# Nanobody against an EndoU domain-containing protein: mutations at the interface, step by step

The target is an EndoU domain-containing protein from Moraxella bovoculi, and the sequence used may be only one domain of it. The binder is a nanobody of 113 residues, numbered here straight along the chain, not by an antibody scheme.

Target sequence: MSSHIFYLFPEDWSDEKIINATIQVGNTRSIATRPRDNATLHQFQIDGINIEVIKIGDNVTSSYPCGNNCTSLEDFIK

Starting nanobody: DVQLVESGGGLVQPGGSLRLSCAASESLSSIDNVAWYRQGPGEQRELVAVISLQGVKWYADSVKGRFTISRDNAKNMVYLLMSNLRPEDTAVYYCNRDGYRPWGQGTQVTVSS

This is the structural model for those sequences.
Amino acid sequence: MSSHIFYLFPEDWSDEKIINATIQVGNTRSIATRPRDNATLHQFQIDGINIEVIKIGDNVTSSYPCGNNCTSLEDFIK
Amino acid sequence: DVQLVESGGGLVQPGGSLRLSCAASESLSSIDNVAWYRQGPGEQRELVAVISLQGVKWYADSVKGRFTISRDNAKNMVYLLMSNLRPEDTAVYYCNRDGYRPWGQGTQVTVSS
């Protein structure tokens, strides 16, 4: 059973591709750090898909294709 | 070609802990992502956890908070520390580089009261 996060990615992306893309985005320099829990925001395009990843420390907590609606730095740090 | 060999499986009671090991035949620093998979009786193989060369980690929802993946590049080892084990965790566990063939023999984990 895939999580609800995986069904938002293109249907032809395997679970491995989704996770590899997630990890690759999480390896990029963060664009913001949230003060209350030190979560970091990462955004990067993989194969034409804008992907947003949130980490706490080294652990990915969220990954999804955000399209034109990726979280802004201002909204993330509130 | 880097060979990855699983070990550390065994029989454990529910609520117990077990650490699996994944030994690389050459320098682990030449491999980016290493993943643990598992396959239970009559089930499809499923992805459990991934760790990148930089230490970024991902976990399947079913194991978050209970399993910890780590890598020790100096020892050419990747580990899966499994805590608070449940009967549903019973499976053959495999370590692999992004589903790269061929798969190893795996290591059996059995959680039974």

Structures and outcomes alike were computed, not measured: each effect comes from comparing how a structure prediction model scored the interface before and after a mutation. Whether any of these designs really binds is unknown.

In the starting model, the nanobody sat on helical residues of the target between Asp15 and Asn27, and on a strand region around Asp58 to Val60. Most contacts came from CDR2. Val50 and Leu47 lay against the target's Ile19, Val56 against Ile23, and Trp58 against Phe6 and Ile19. Gln54 hydrogen-bonded to Asn27. Lys57 paired backbone to backbone with Asp58 and Val60, and its side chain formed a salt bridge with Asp58. Outside CDR2, Asn33 in CDR1 hydrogen-bonded to Asn20, and the framework residue Tyr37 to Glu16.

## Step 1: Val50 to Phe

The mutation Val50 to Phe, in CDR2, was predicted to weaken binding. Val50 had been a small greasy contact for the target's Ile19. With Phe there, the model no longer settled on a placement it could trust, so the new contacts can't be read. Phe is also greasy, so size is the likelier problem: the larger ring may not have fitted in the space Val filled. The template stayed as it was.

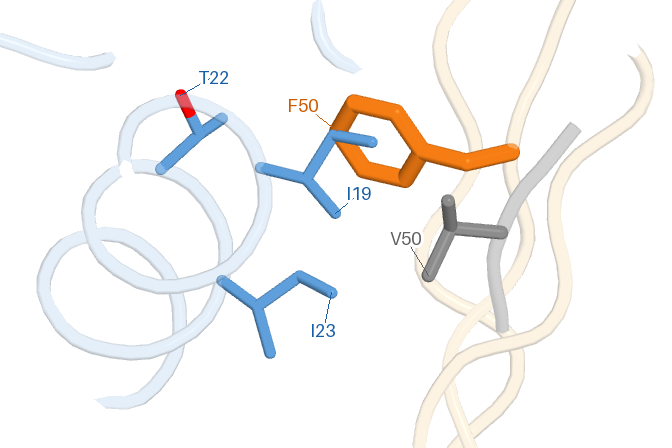
Close-up of Val50 to Phe, with the old side chain in gray, the new one in orange and the target's Ile19, Thr22 and Ile23 in blue. Each close-up shows one of several predicted models, with close polar atoms joined by dashes; some don't hold up in repeat predictions, and the text doesn't count them.

## Step 2: Asn33 to Tyr and Lys57 to Arg

This step paired Asn33 to Tyr in CDR1 with Lys57 to Arg in CDR2, and the double mutant was predicted to bind much more weakly. In the template, Asn33 hydrogen-bonded to the target's Asn20, while Lys57 held Asp58 through both backbone and side chain. The model gave no reliable arrangement for the pair. Arg keeps the positive charge, so loss of charge can't be the reason; the bulkier Tyr may have been harder to place, but the two mutations were never separated. Neither was kept.

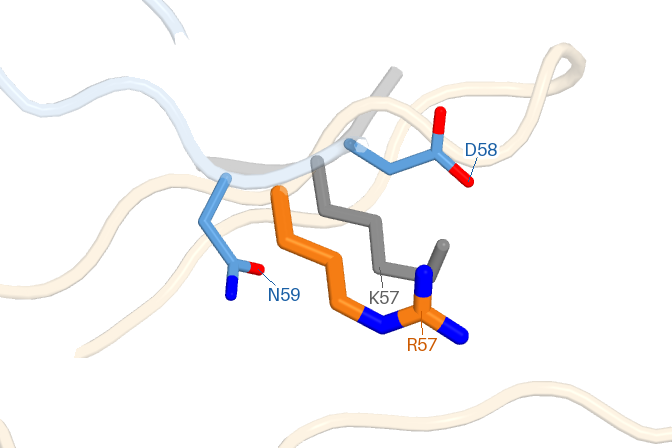
Close-up of Lys57 to Arg, with the target's Asp58 and Asn59.

## Step 3: Lys57 to Glu

Changing Lys57 to Glu was predicted to weaken binding by a large margin. Lys57 had faced the target's Asp58 with an opposite charge. Glu turned that attraction into a likely repulsion between two negative side chains, which is a reasonable explanation for the drop. No dependable pose came out for this variant, so the fate of the backbone pairing is unknown. The template kept Lys57.

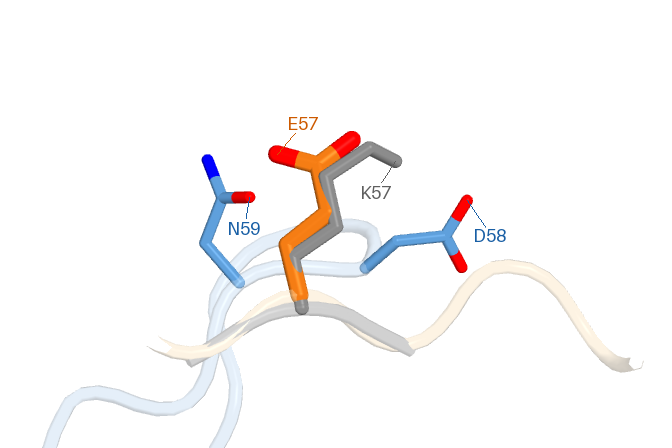
Close-up of Lys57 to Glu, with the variant laid onto the earlier design's pose and the target's Asp58 and Asn59 shown.

## Step 4: Gly55 to Asp

Next came Gly55 to Asp, two residues earlier in CDR2, and this variant was predicted to bind more weakly. Gly55 had made only slight contact with the target's Asp58. An Asp here adds a negative charge close to one the target already has, so repulsion is again a plausible cause, though the pose was too uncertain to show it. Gly55 stayed in the template.

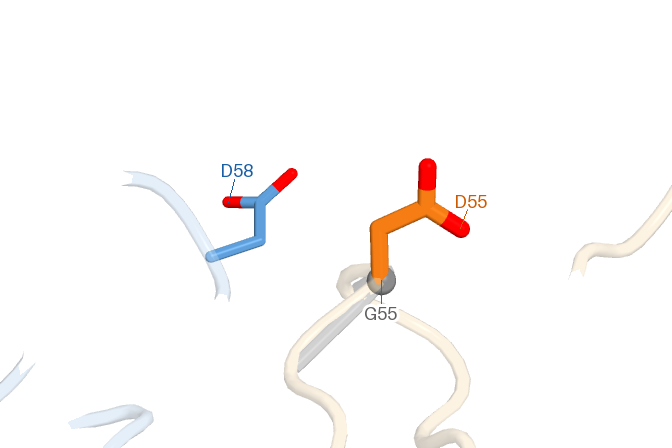
Close-up of Gly55 to Asp, near the target's Asp58.

## Step 5: Val56 to Thr

Val56 to Thr, also in CDR2, was predicted to strengthen binding. Val56 had only rested against the target's Ile23. Thr56 kept that contact, added Gly26 and Lys55, and hydrogen-bonded to Asn27 and Lys55. Thr is close to Val in size but carries a hydroxyl, which probably suits a spot where a greasy residue has polar neighbors. Around it, Ser52 gained a hydrogen bond to Asn27 as Gln54 lost its own, and Val50 now also touched Ile23. Thr56 was carried forward into the template.

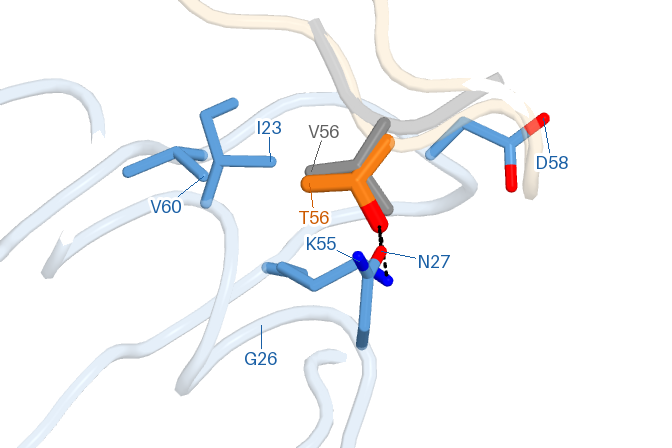
Close-up of Val56 to Thr, with the target's Ile23, Gly26, Asn27, Lys55, Asp58 and Val60.

## Step 6: Ser52 to Gly and Thr56 to Asn

Two CDR2 mutations were made together, Ser52 to Gly and Thr56 to Asn, and the result was predicted to bind much more weakly. Ser52 had been hydrogen-bonding to the target's Asn27, and Thr56 to Asn27 and Lys55. Gly has no side chain to replace the serine hydroxyl, which may be part of the loss. Asn is polar but lacks threonine's methyl group, so it may also have served Ile23 less well. The model found no convincing pose, and the step can't divide the blame. The template kept Ser52 and Thr56.

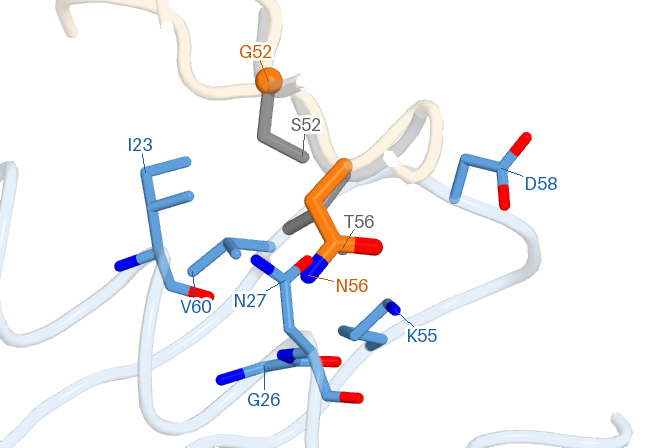
Close-up of Thr56 to Asn and Ser52 to Gly, with the variant laid onto the earlier design's pose and the target's Ile23, Gly26, Asn27, Lys55, Asp58 and Val60 shown.

## Step 7: Gly99 to Glu and Arg101 to Lys

In CDR3, Gly99 to Glu and Arg101 to Lys were introduced together, and the pair was predicted to bind more tightly. Neither original residue had a steady contact with the target. Glu99 now lay against the target's Glu16 and hydrogen-bonded to it through its own backbone; Lys101 still touched nothing consistently. The new contact surface may have helped, but two negative charges sat close together, which should count against the design, so the contacts explain the gain only in part. Elsewhere, Thr56 gained a hydrogen bond to the backbone of Gly26, and Asp98 lost one to Asn20. Both mutations entered the template, without proof of which one mattered.

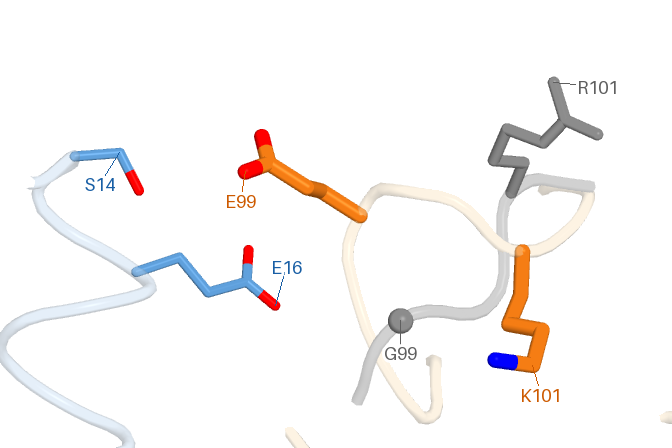
Close-up of Gly99 to Glu and Arg101 to Lys, with the old binder laid onto the new pose and the target's Ser14 and Glu16 shown.

## Step 8: Asp98 to Leu

The neighboring mutation, Asp98 to Leu, was predicted to strengthen binding. Asp98 had only grazed the target's Glu16, a residue of the same charge. Leu98 settled against Glu16, Ile19 and Asn20. Removing a negative charge near Glu16 while giving Ile19 a greasy partner probably accounts for the gain. Glu99 exchanged its backbone bond to Glu16 for a hydrogen bond to Asn20, Trp58 touched Phe6, and Thr56 lost its bond to the Gly26 backbone. Leu98 joined the template.

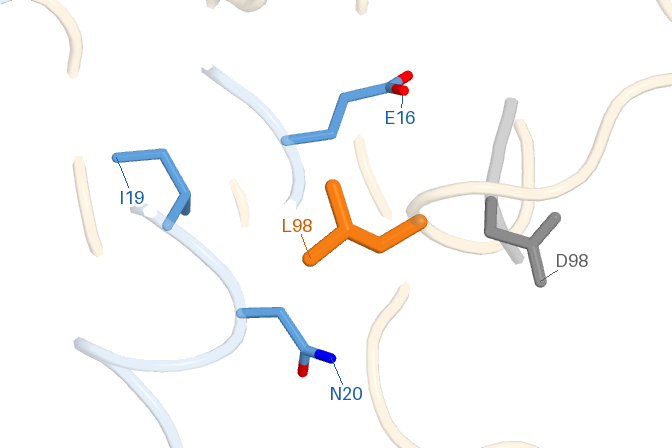
Close-up of Asp98 to Leu, with the target's Glu16, Ile19 and Asn20.

## Step 9: Trp58 to Ile

Trp58 to Ile, at the end of CDR2, was predicted to bind much more weakly. Trp58 had covered the target's Phe6, Ile19 and Val60. Ile58 touched all three and also Met1, Thr22 and Ile23, so a count of neighbors would mislead here. What disappeared was Tyr37's hydrogen bond and contact with Glu16. Ile is greasy but smaller and not aromatic, and it may not have held the binder in the same position. Trp58 remained in the template.

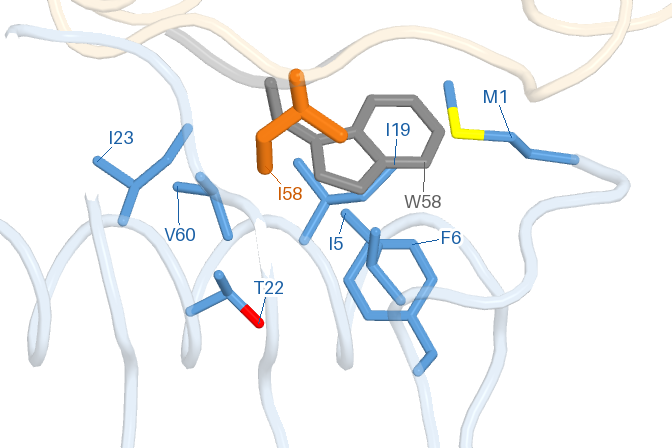
Close-up of Trp58 to Ile, with the target's Met1, Ile5, Phe6, Ile19, Thr22, Ile23 and Val60.

## Step 10: Ser52 to Thr

With Ser52 to Thr, binding was predicted to weaken greatly. Ser52's hydrogen bond to the target's Asn27 vanished, and Thr52 leaned on Ile23 instead. Val50 lost Ile19, and Thr56 lost Gly26. Thr still has a hydroxyl, so the extra methyl group is the more likely culprit, perhaps crowding a tight spot. Ser52 was retained.

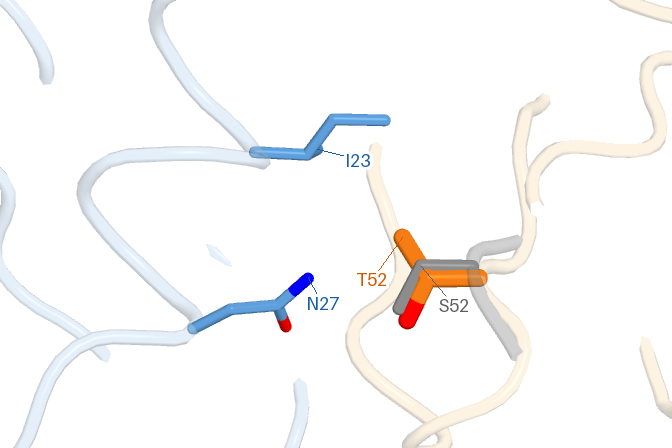
Close-up of Ser52 to Thr, with the target's Ile23 and Asn27.

## Step 11: Trp58 to Asn and Glu99 to Ser

Trp58 to Asn in CDR2 and Glu99 to Ser in CDR3 were tried as a pair, which was predicted to bind far more weakly. Trp58 had covered Phe6, Ile19 and Val60 on the target, and Glu99 had hydrogen-bonded to Asn20. A small polar Asn is a poor match for that greasy patch, which may explain much of the loss. Still, the pose was unreliable and the effect of Ser99 wasn't isolated. The template was unchanged.

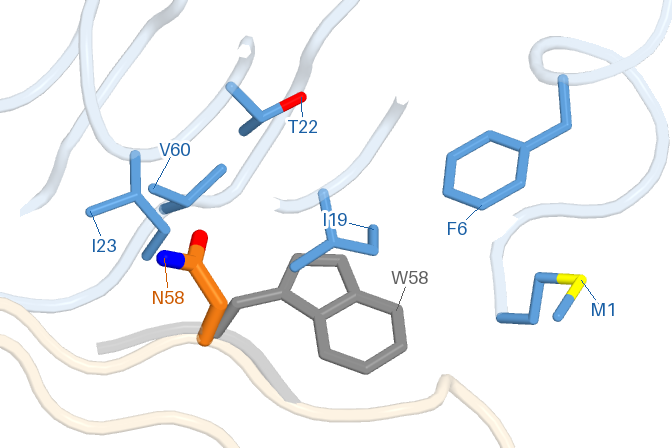
Close-up of Trp58 to Asn, with the variant laid onto the earlier design's pose and the target's Met1, Phe6, Ile19, Thr22, Ile23 and Val60 shown.

## Step 12: Ser52 to Leu

Ser52 to Leu was predicted to weaken binding severely. Leu is larger than Ser and can't form a side-chain hydrogen bond, so the link to the target's Asn27 had no replacement. That is the probable reason, although the model offered no trustworthy pose to confirm it. Ser52 stayed.

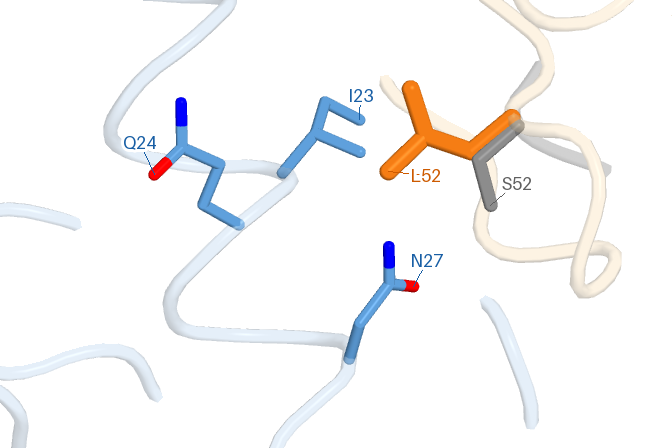
Close-up of Ser52 to Leu, with the variant laid onto the earlier design's pose and the target's Ile23, Gln24 and Asn27 shown.

## Step 13: Leu98 to His

In CDR3, Leu98 to His was predicted to bind more weakly. His98 still touched the target's Ile19 and Asn20 and even gained a hydrogen bond to Asn20, but it lost Glu16. Leu47 also let go of Glu16, and Trp58 of Phe6. His is more polar than Leu, so it was probably a poorer partner for Ile19, and the new bond didn't make up for it. The template kept Leu98.

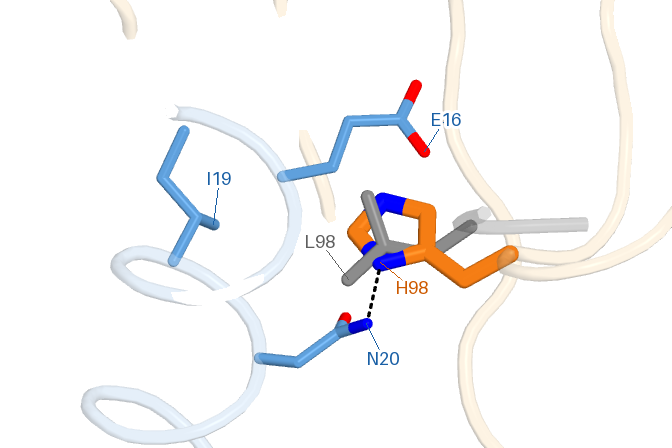
Close-up of Leu98 to His, with the target's Glu16, Ile19 and Asn20.

## Step 14: Ser52 to Thr and Gly55 to Lys

Ser52 to Thr returned, this time with Gly55 to Lys, and the pair was predicted to bind much more weakly. Here Thr52 did keep the hydrogen bond to the target's Asn27, so losing that bond can't be the whole story for Thr; its added bulk remains a possible cause. Lys55 made no more than the slight contact with Asp58 that Gly55 had made, despite its opposite charge. Val50 again lost Ile19, and Leu47 lost Glu16. Neither mutation was adopted.

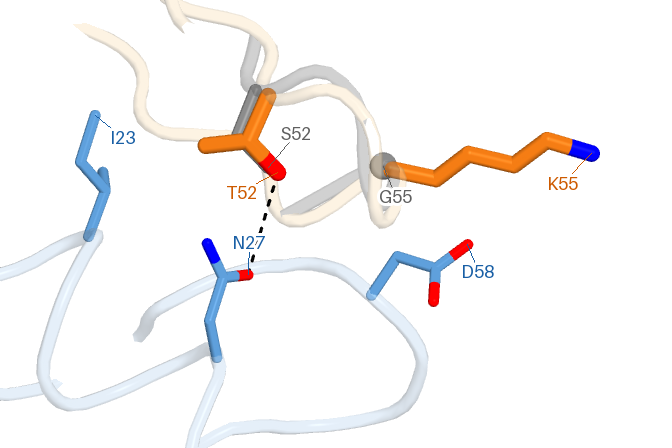
Close-up of Ser52 to Thr and Gly55 to Lys, with the target's Ile23, Asn27 and Asp58.

## Step 15: Ser52 to Tyr

Ser52 to Tyr was predicted to bind much more weakly. Tyr52 lay against the target's Ile23 and Asn27, but the hydrogen bond to Asn27 was gone, as was the one from Asn33 to Asn20. A side chain this large probably disturbed its surroundings more than its added contact repaid. Ser52 was kept.

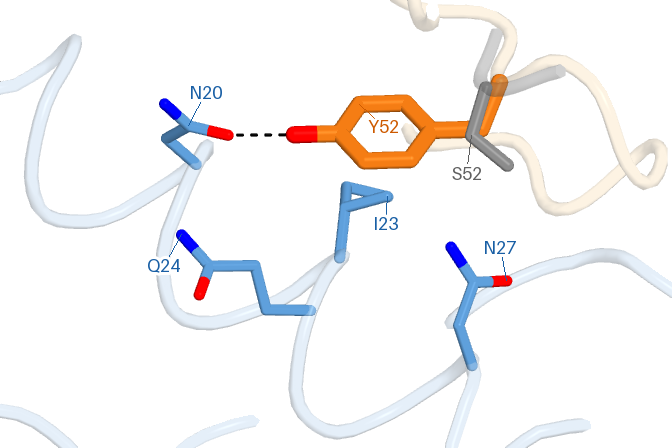
Close-up of Ser52 to Tyr, with the target's Asn20, Ile23, Gln24 and Asn27.

## Step 16: Trp58 to Leu and Leu98 to Ile

Trp58 to Leu and Leu98 to Ile, made together, were predicted to weaken binding by a wide margin. Leu58 still touched the target's Phe6, Ile19 and Val60 and added Ile5, yet Tyr37 lost Glu16 altogether, as it had with Ile58. Ile98 kept Glu16 but lost Ile19 and Asn20. Both replacements are greasy, so polarity isn't the issue; the missing aromatic ring at 58 may be, though the shares can't be separated. The template stood.

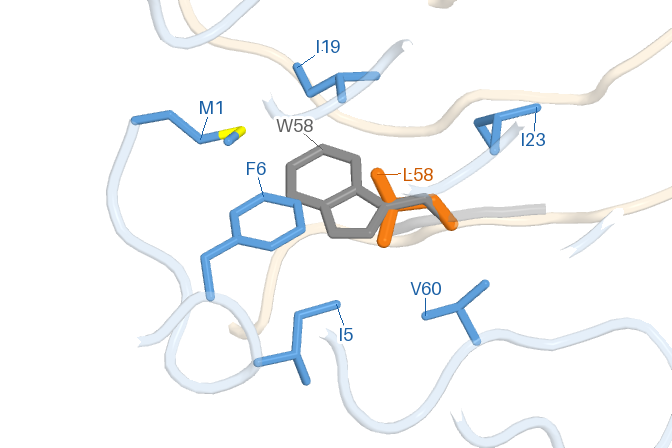
Close-up of Trp58 to Leu, with the target's Met1, Ile5, Phe6, Ile19, Ile23 and Val60.

## The final design

The best design carries four mutations: Val56 to Thr, Asp98 to Leu, Gly99 to Glu and Arg101 to Lys. It is predicted to bind much more tightly than the starting nanobody, and its modelled interface is confident.

Final nanobody: DVQLVESGGGLVQPGGSLRLSCAASESLSSIDNVAWYRQGPGEQRELVAVISLQGTKWYADSVKGRFTISRDNAKNMVYLLMSNLRPEDTAVYYCNRLEYKPWGQGTQVTVSS

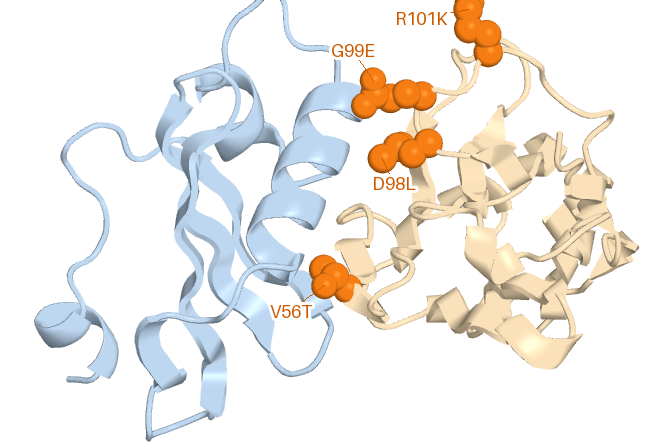
The whole final complex, with the target in pale blue, the binder in pale orange and the side chains that differ from the start as orange spheres.

## What this target wants from a binder

The predictions favor a greasy core around the target's Ile19, edged with small polar contacts. Position 58 wants Trp: Ile alone fell far short, and Leu and Asn did no better in pairs. Position 98 favors Leu over Asp or His, while Ile remains unsettled because it came with a change at 58. Val suits position 50, where Phe was too much.

Near Asn27, position 52 favors Ser: Thr, Leu and Tyr each failed alone, and Gly failed in a pair. Thr at 56 outdid Val by adding hydrogen bonds without giving up Ile23. Next to Asp58, avoid negative charge: Glu at 57 and Asp at 55 were both predicted to hurt. Lys57 is the safe choice, mainly for its backbone pairing, since its salt bridge isn't among the final contacts.

Some points stay open. Asn33 and Tyr37 hold Asn20 and Glu16 in the final model, but Asn33 was changed only in a pair and Tyr37 never. Glu99 arrived with Lys101, so its own value is unproven, especially so close to Glu16. Finally, more contacts did not always mean a better prediction, so check what a new side chain displaces as well as what it touches.